Mutations in a nanobody designed against an OmpR family regulator

The target was a DNA-binding response regulator of the OmpR family, from Aurantimonadaceae.

Target sequence, possibly a single domain of the protein: MVNGKGLAGKKVLVVEDEFLVALDLETELEEYGADVTCVSTLSQAKGIAERGGFDAAVLDLNLHGEPSYPVADLLRDRSVPFLFHTGQGEKSDLMRRYPGVVVCNKPCDGQRLAANLRDVIERN

Starting nanobody, numbered sequentially along the chain: QVQLVESGGGLVQPGGSLRLSCAASGSISTPEIMGWYRQAPGEQRESVASMLIDGSTDYADSVKGRFTISRDNAKNTVALQMNSLKPEDTAVYYCHAFLWLRDRYREYWGQGTQVTVSS

Predicted starting complex, target first:
Amino acid sequence: MVNGKGLAGKKVLVVEDEFLVALDLETELEEYGADVTCVSTLSQAKGIAERGGFDAAVLDLNLHGEPSYPVADLLRDRSVPFLFHTGQGEKSDLMRRYPGVVVCNKPCDGQRLAANLRDVIERN
Amino acid sequence: QVQLVESGGGLVQPGGSLRLSCAASGSISTPEIMGWYRQAPGEQRESVASMLIDGSTDYADSVKGRFTISRDNAKNTVALQMNSLKPEDTAVYYCHAFLWLRDRYREYWGQGTQVTVSS
Repeated sequence: MVNGKGLAGKKVLVVEDEFLVALDLETELEEYGADVTCVSTLSQAKGIAERGGFDAAVLDLNLHGEPSYPVADLLRDRSVPFLFHTGQGEKSDLMRRYPGVVVCNKPCDGQRLAANLRDVIERN
Repeated sequence: QVQLVESGGGLVQPGGSLRLSCAASGSISTPEIMGWYRQAPGEQRESVASMLIDGSTDYADSVKGRFTISRDNAKNTVALQMNSLKPEDTAVYYCHAFLWLRDRYREYWGQGTQVTVSS
């Protein structure tokens, strides 16, 4: 249901430790009009998220062997919607920890990702 | 306009040391994050070390205990002290910064400096 400009003017935080995956996500989301900030470590993500100003976030669960829960918790406490972009087999644990969270399993194409982001932003 | 200018790369023998430096010129505010990435031939660029404005640090597991990042927030500079260098550390090292400008983060990259560890 998201058109080609469904994220126009939206500021999106992407937390992804693989450089080329992060670049692909940024490129895809920018095609839908998003202003994307990509960070690759837990510490970077927490530091940038604490300033605020994001409409939504895309989180990988595993950042160089550390879970992204501290970032997800910070975003939840600030009522910033997020979804997980992560591998198979992690969805049930994530939904247990964050009831109702959207999980887009890798591989997740840009159209699906953008639609999910639009949905979580609109329901917030 | 913000530019990142690196220095300090070169050729060194295994076990040796190098110090990389980077200055953010043209900046009107202190970068929120400054750090270093590296890219070896045929590999993806990877984070090596970063330091937030509050002094918090990250290191890649492969460099912990050998590399030390430091910054001078007043001068907008970051340095990477690299000790006990190994052939696996051979790469182009890129200075990296996030700067908050108005209501958005801006990302900046240096041109890269070659580090070669070889006997």

All structures and binding effects described here were computed, not measured.

Round 1. The starting nanobody served as the first parent, the design against which a variant was judged. Its Tyr105, in CDR3, lay against target Thr37, Ile48, Arg51 and Phe54, and the mutation was Tyr105 to Arg. The variant was far inferior by the score and was discarded. No reliable binding pose emerged. An aromatic ring probably suited this largely nonpolar patch, whereas arginine would bring a flexible, positive side chain close to the target's own Arg51.

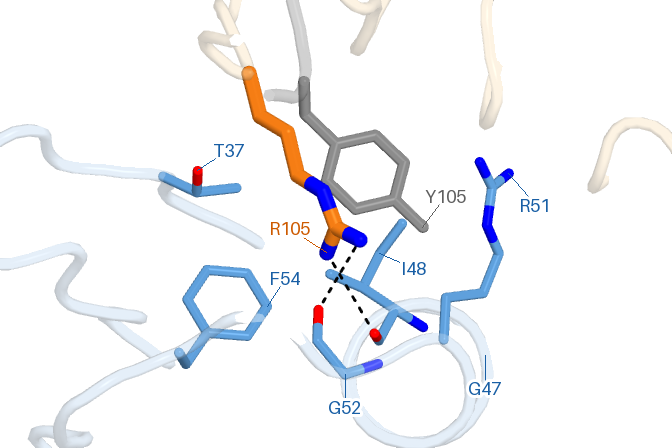
Tyr105 to Arg beside target Thr37, Ile48, Arg51 and Phe54, with the old side chain in gray, the new one in orange and target residues in blue. Only one of the repeated predictions is pictured each time, with dashes for its possible hydrogen bonds; the discussion ignores those that don't recur across predictions.

Round 2. Asp103 of CDR3, whose backbone formed a hydrogen bond with target Lys11, was changed to Glu. The mutation was predicted to be tolerated, with no clear gain, so the parent stayed. The bond persisted, and binder Arg104 added packing against target Asp35. Glutamate kept the negative charge, and a backbone contact may be indifferent to one extra methylene in the side chain.

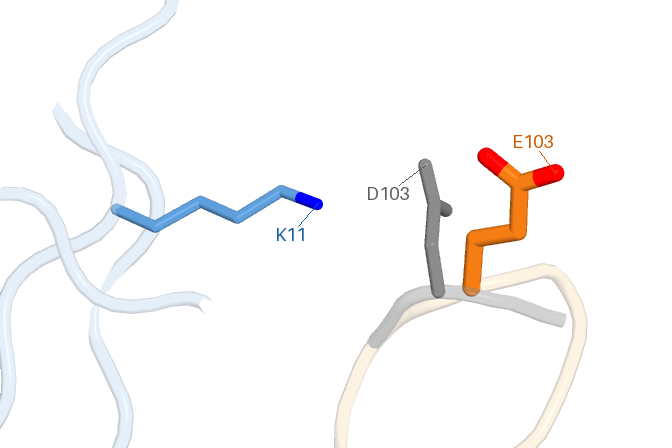
Asp103 to Glu, with target Lys11.

Round 3. Two mutations were combined, Asp58 to Asn in CDR2 and Arg102 to Glu in CDR3. Asp58 had hydrogen-bonded to target Thr41 and rested against Thr41 and Ser43, while Arg102 had no lasting contact. The pair was predicted to be severely damaging and was dropped. The nanobody could no longer be placed with confidence. Asparagine, a weaker hydrogen-bond acceptor than aspartate, may have loosened the hold on Thr41, but this round could not separate the two mutations.

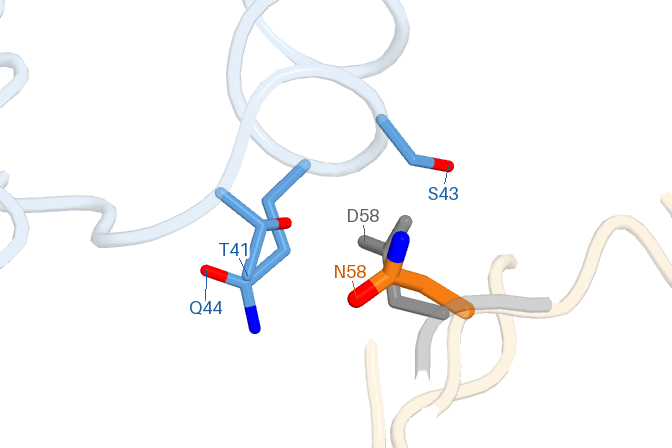
Asp58 to Asn, with target Thr41, Ser43 and Gln44.

Round 4. Ile33 to Thr in CDR1 was paired with Asp103 to Gln in CDR3. The isoleucine had packed against Gln44 and Ile48 on a target helix, and the aspartate had bonded to target Lys11 through its backbone. The modelled interface deteriorated sharply, and the parent was retained. No dependable pose was found. Threonine offered less nonpolar surface to the helix, and glutamine removed a negative charge near the lysine. Either could have been responsible.

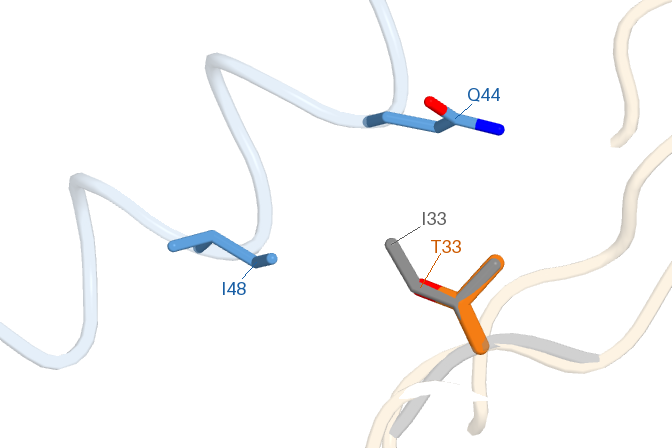
Ile33 to Thr, with target Gln44 and Ile48, the variant superimposed on the parent's pose.

Round 5. The mutations Ile28 to Ser and Ser29 to Phe altered adjacent CDR1 residues, neither of which touched the target consistently. This variant was superior by the score and became the parent. The new residues also stayed clear of the target. Elsewhere, binder Arg104 gained packing against target Asp35, and binder Phe98 lost contact with target Ile48. The contacts did not explain the gain, which may have reflected the shape of the loop and could not be assigned to either mutation alone.

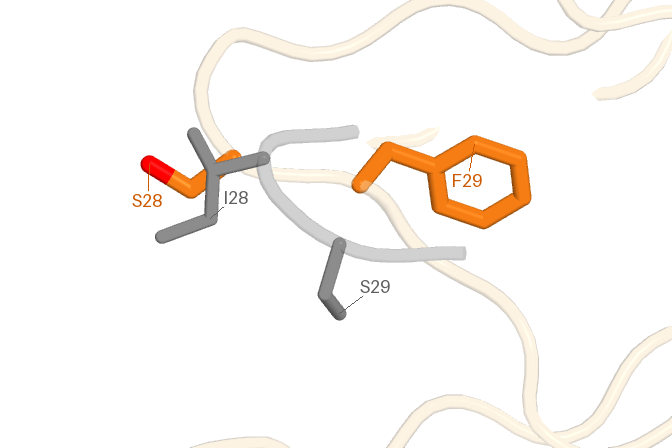
Ile28 to Ser and Ser29 to Phe, with no target residue near enough to be drawn.

Round 6. Phe98 of CDR3, which now rested on Thr37 and Val39 of a target strand, was mutated to Leu. The modelled interface improved, and the mutation was carried forward. Leucine kept the contact with Thr37 and traded Val39 for Ile48 on the helix, while the backbone bond from binder Asp103 to target Lys11 dropped out. A smaller, branched side chain probably fitted between strand and helix more comfortably than a flat ring.

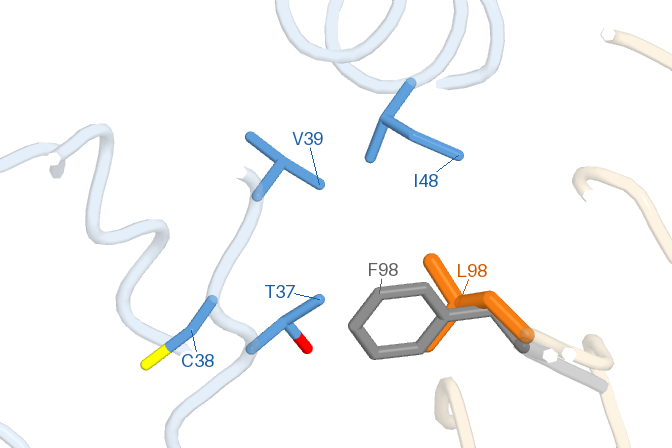
Phe98 to Leu, with target Thr37, Cys38, Val39 and Ile48.

Round 7. Leu98 to Phe and Tyr105 to Phe were made together in CDR3. Both old residues had touched target Thr37 and Ile48, and the tyrosine had also covered Arg51 and Phe54. The combination was inferior by the score and was set aside. Phe98 reached Thr37, Val39 and Ile48, while Phe105 kept the tyrosine's partners except Thr37. Undoing round 6 could have accounted for the decline, so the value of the tyrosine hydroxyl remained uncertain.

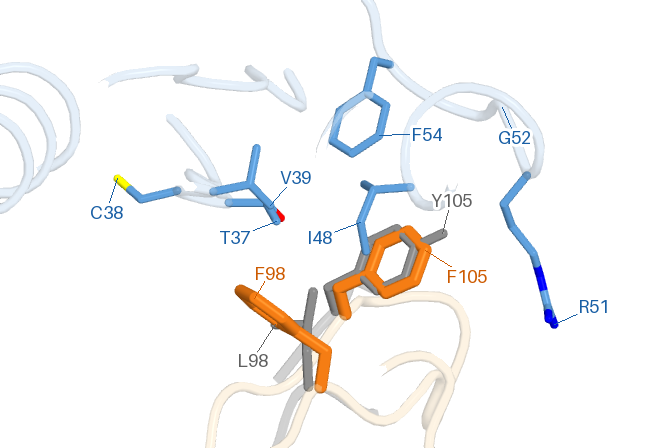
Tyr105 to Phe and Leu98 to Phe, with target residues including Thr37, Val39, Ile48, Arg51 and Phe54.

Round 8. Arg104 of CDR3 packed against Asp35 on a target strand and formed a salt bridge with it. The mutation, Arg104 to Tyr, was predicted to be damaging and was not kept. Tyrosine only grazed Asp35. The likely cost was the lost charge pairing, which a neutral ring could not replace.

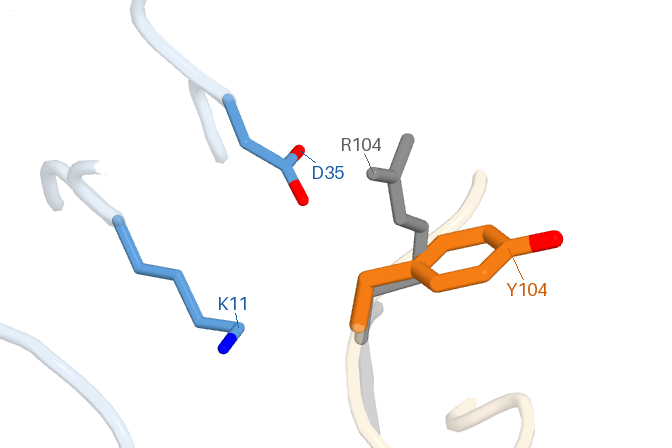
Arg104 to Tyr, with target Lys11 and Asp35.

Round 9. Leu98, the CDR3 residue in contact with target Thr37 and Ile48, was changed to Tyr. The modelled interface deteriorated, and leucine was retained. Tyrosine lay along Thr37 and Cys38 and hydrogen-bonded to the Cys38 backbone, but no longer touched Ile48. The new bond apparently did not make up for a poorer fit. Both aromatic residues had now fared worse than leucine here, suggesting a preference for a compact aliphatic side chain.

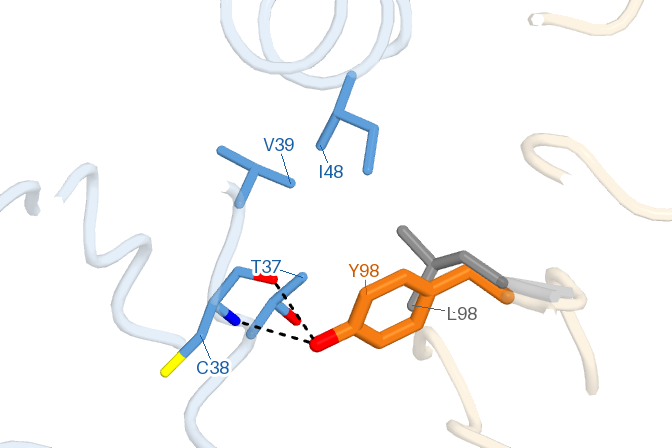
Leu98 to Tyr, with target Thr37, Cys38, Val39 and Ile48.

Round 10. Arg102 to Glu reversed the charge of a CDR3 residue that had no persistent contact with the target. The mutation was predicted to be advantageous, and the variant became the parent. Glu102 found no lasting partner either, so direct contacts did not explain the result; an effect on loop conformation or longer-range electrostatics was possible. In hindsight, Asp58 to Asn was the likelier cause of the decline in round 3, although the parent had changed since then.

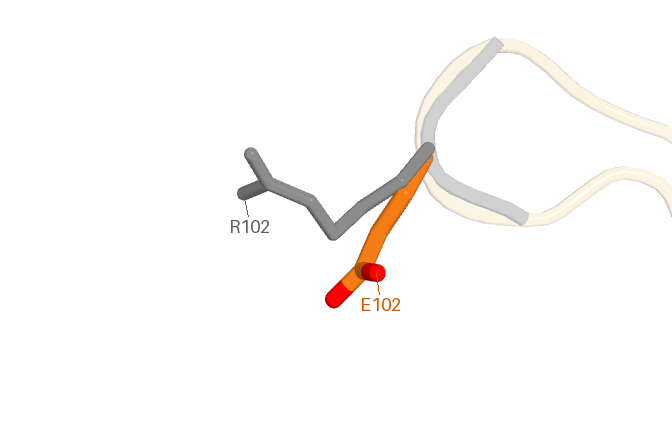
Arg102 to Glu, with no target residue within drawing range.

Round 11. The neighboring CDR3 residue, Leu101, likewise made no regular contact with the target and was mutated to Glu. By the score this variant was inferior, and it was discarded. Glu101 did not engage the target, but binder Tyr105 lost a hydrogen bond to the backbone of target Gly52 that had been present in the parent. Leucine may have helped to shape the loop, or a third consecutive acidic residue, beside Glu102 and Asp103, may have strained it.

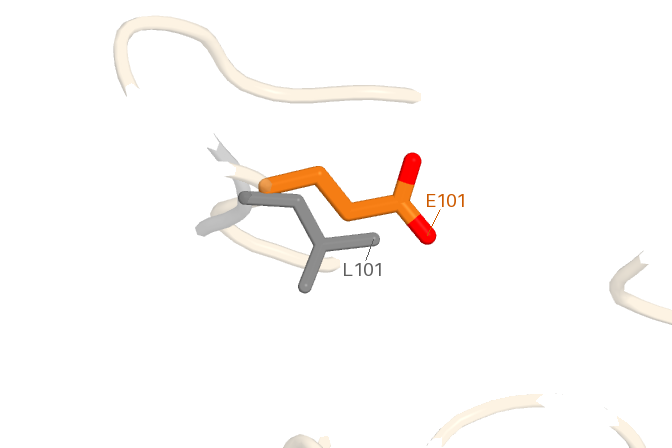
Leu101 to Glu, with no target residue close enough to appear.

Round 12. Arg104 to Ala shortened the CDR3 side chain that formed the salt bridge with target Asp35. The modelled interface deteriorated greatly, and the parent stood. Alanine scarcely reached Asp35, and the bond between binder Tyr105 and the target's Gly52 backbone also disappeared. Together with round 8, this suggested that the position needed a long, positive side chain, which may also have steadied the adjacent tyrosine.

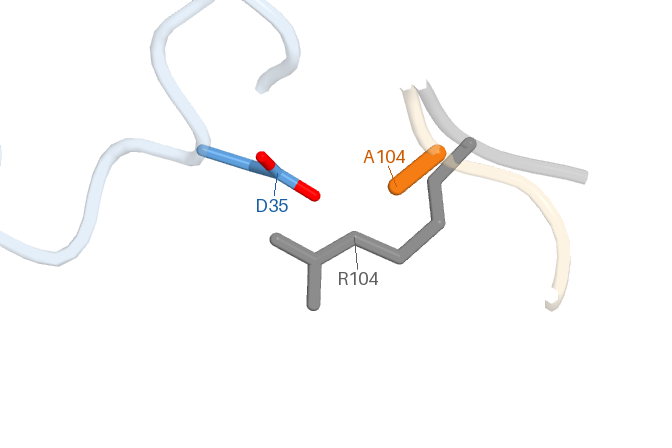
Arg104 to Ala, with target Asp35.

Round 13. Leu52 of CDR2, which sat against Ser43 and Gln44 of the target helix, was mutated to Tyr. The variant proved far inferior by the score and was dropped. Tyrosine kept both contacts and added a hydrogen bond to the backbone of target Gln44, but binder Asp58 lost both its hydrogen bond and its packing with target Thr41. The larger ring probably pushed that part of CDR2 away, at a cost exceeding the value of the new bond.

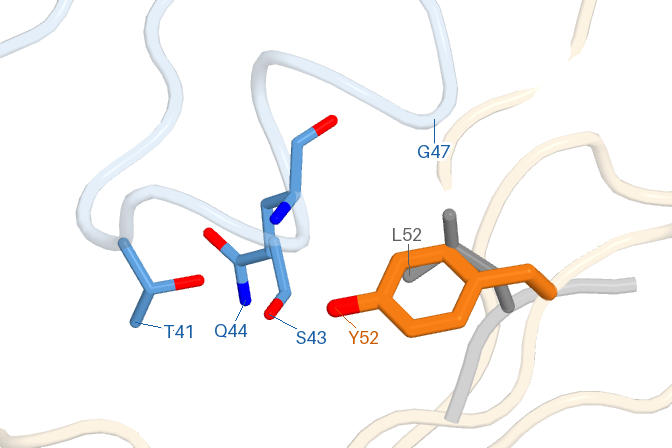
Leu52 to Tyr, with target Thr41, Ser43, Gln44 and Gly47.

Round 14. Asp103 of CDR3, whose backbone bond to target Lys11 was present again in the current parent, was changed to Phe. This was predicted to be highly damaging, and aspartate stayed. Phenylalanine made only marginal contact with Lys11. Since glutamate had been tolerated, an acidic side chain may have favored the approach to the lysine, or a loop shape that allowed the backbone bond.

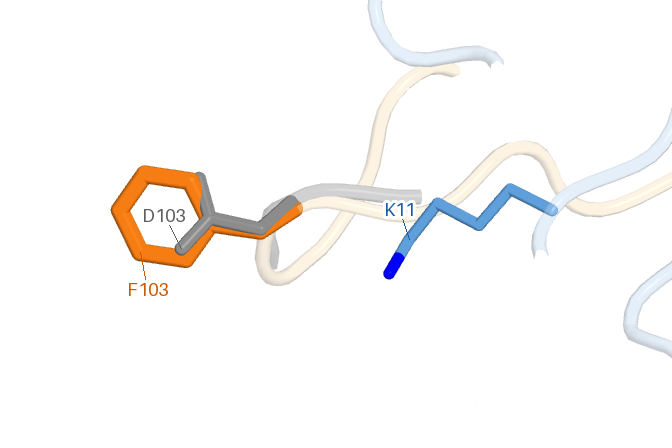
Asp103 to Phe, with target Lys11.

Round 15. Leu98 to Tyr was combined with Asp103 to Glu, both in CDR3. The leucine had touched target Thr37 and Ile48, and the aspartate's backbone had bonded to target Lys11. The modelled interface deteriorated, so neither mutation was kept. Tyr98 again exchanged Ile48 for packing and a backbone hydrogen bond at Cys38. Glu103 preserved the Lys11 bond, while binder Tyr105 lost its bond to target Gly52. The single mutations of rounds 2 and 9 pointed to Tyr98 as the probable cause.

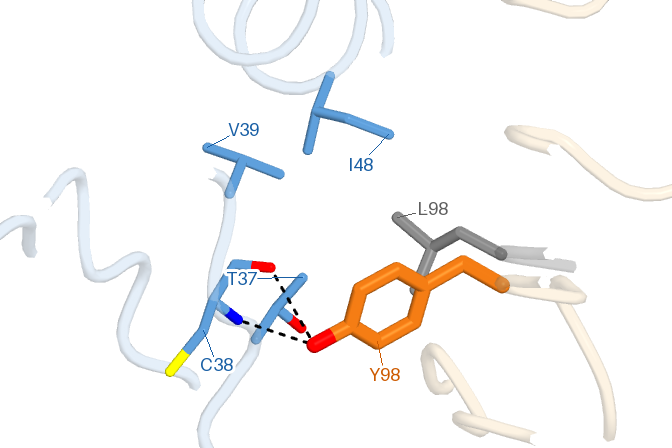
Leu98 to Tyr, with target Thr37, Cys38, Val39 and Ile48.

Round 16. Ile33 to Trp in CDR1 accompanied Tyr105 to Arg in CDR3. Ile33 had packed against target Gln44 and Ile48, while Tyr105 had covered target Thr37, Ile48, Arg51 and Phe54 and bonded to the Gly52 backbone. The pair was far inferior by the score and was discarded. The binding pose became uncertain, as it had with Arg105 alone in round 1. That mutation was probably sufficient, leaving the effect of tryptophan unknown.

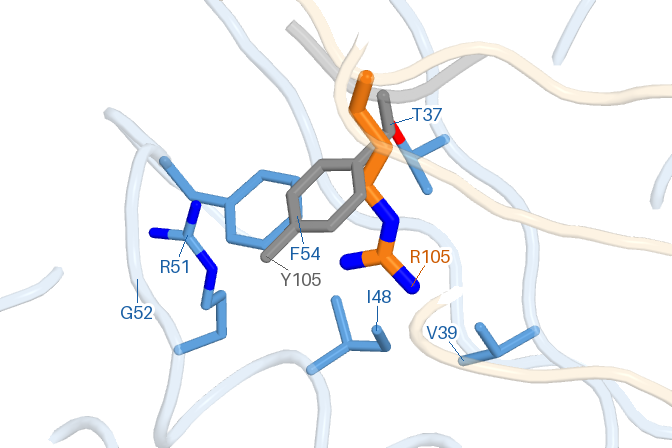
Tyr105 to Arg, with target residues including Thr37, Ile48, Arg51, Gly52 and Phe54, the variant superimposed on the parent's pose.

The best design was the variant from round 10, carrying Ile28 to Ser, Ser29 to Phe, Phe98 to Leu and Arg102 to Glu. It was far superior to the starting nanobody by the score, and its interface was predicted with confidence.

Final nanobody: QVQLVESGGGLVQPGGSLRLSCAASGSSFTPEIMGWYRQAPGEQRESVASMLIDGSTDYADSVKGRFTISRDNAKNTVALQMNSLKPEDTAVYYCHALLWLEDRYREYWGQGTQVTVSS

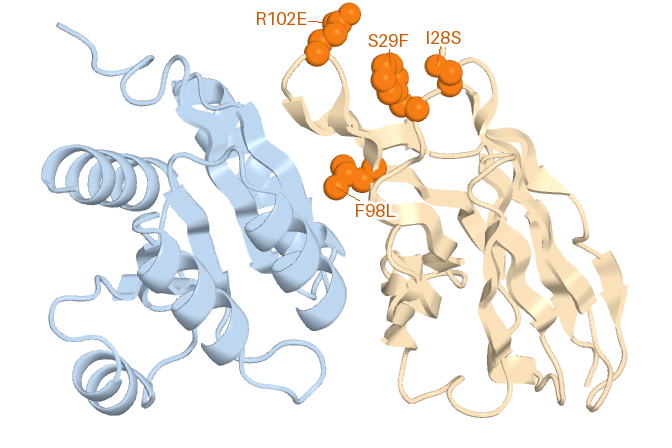
The final complex, with the target in pale blue, the binder in pale orange and the side chains that differ from the start as orange spheres.

The predictions favored a binder that covered the target's Thr37 and Ile48 with a compact aliphatic residue at position 98 and an aromatic one, tyrosine, at 105. Around this patch they favored arginine at binder position 104 for target Asp35, an acidic residue at 103 near target Lys11, and leucine at 52 against the helix, with binder Asp58 left in reach of target Thr41. Away from direct contact, they preferred Leu101, Glu102 and the pairing of Ser28 with Phe29 in the binder.

Other modelled contacts were never tested singly. Binder Ile33 lay against the helix, Glu32 and Trp100 engaged target Arg51, and Ser50 bonded to target Gln44. From the framework, Tyr37 bonded to target Ser40, and the binder's Gln44, Arg45 and Trp109 met the target's Phe19 and Leu20 region.

The predictions argued against arginine at binder position 105, neutral replacements at 104, phenylalanine at 103 and glutamate at 101. They also disfavored a ring at 98 and tyrosine at 52, even where the larger side chain gained a hydrogen bond.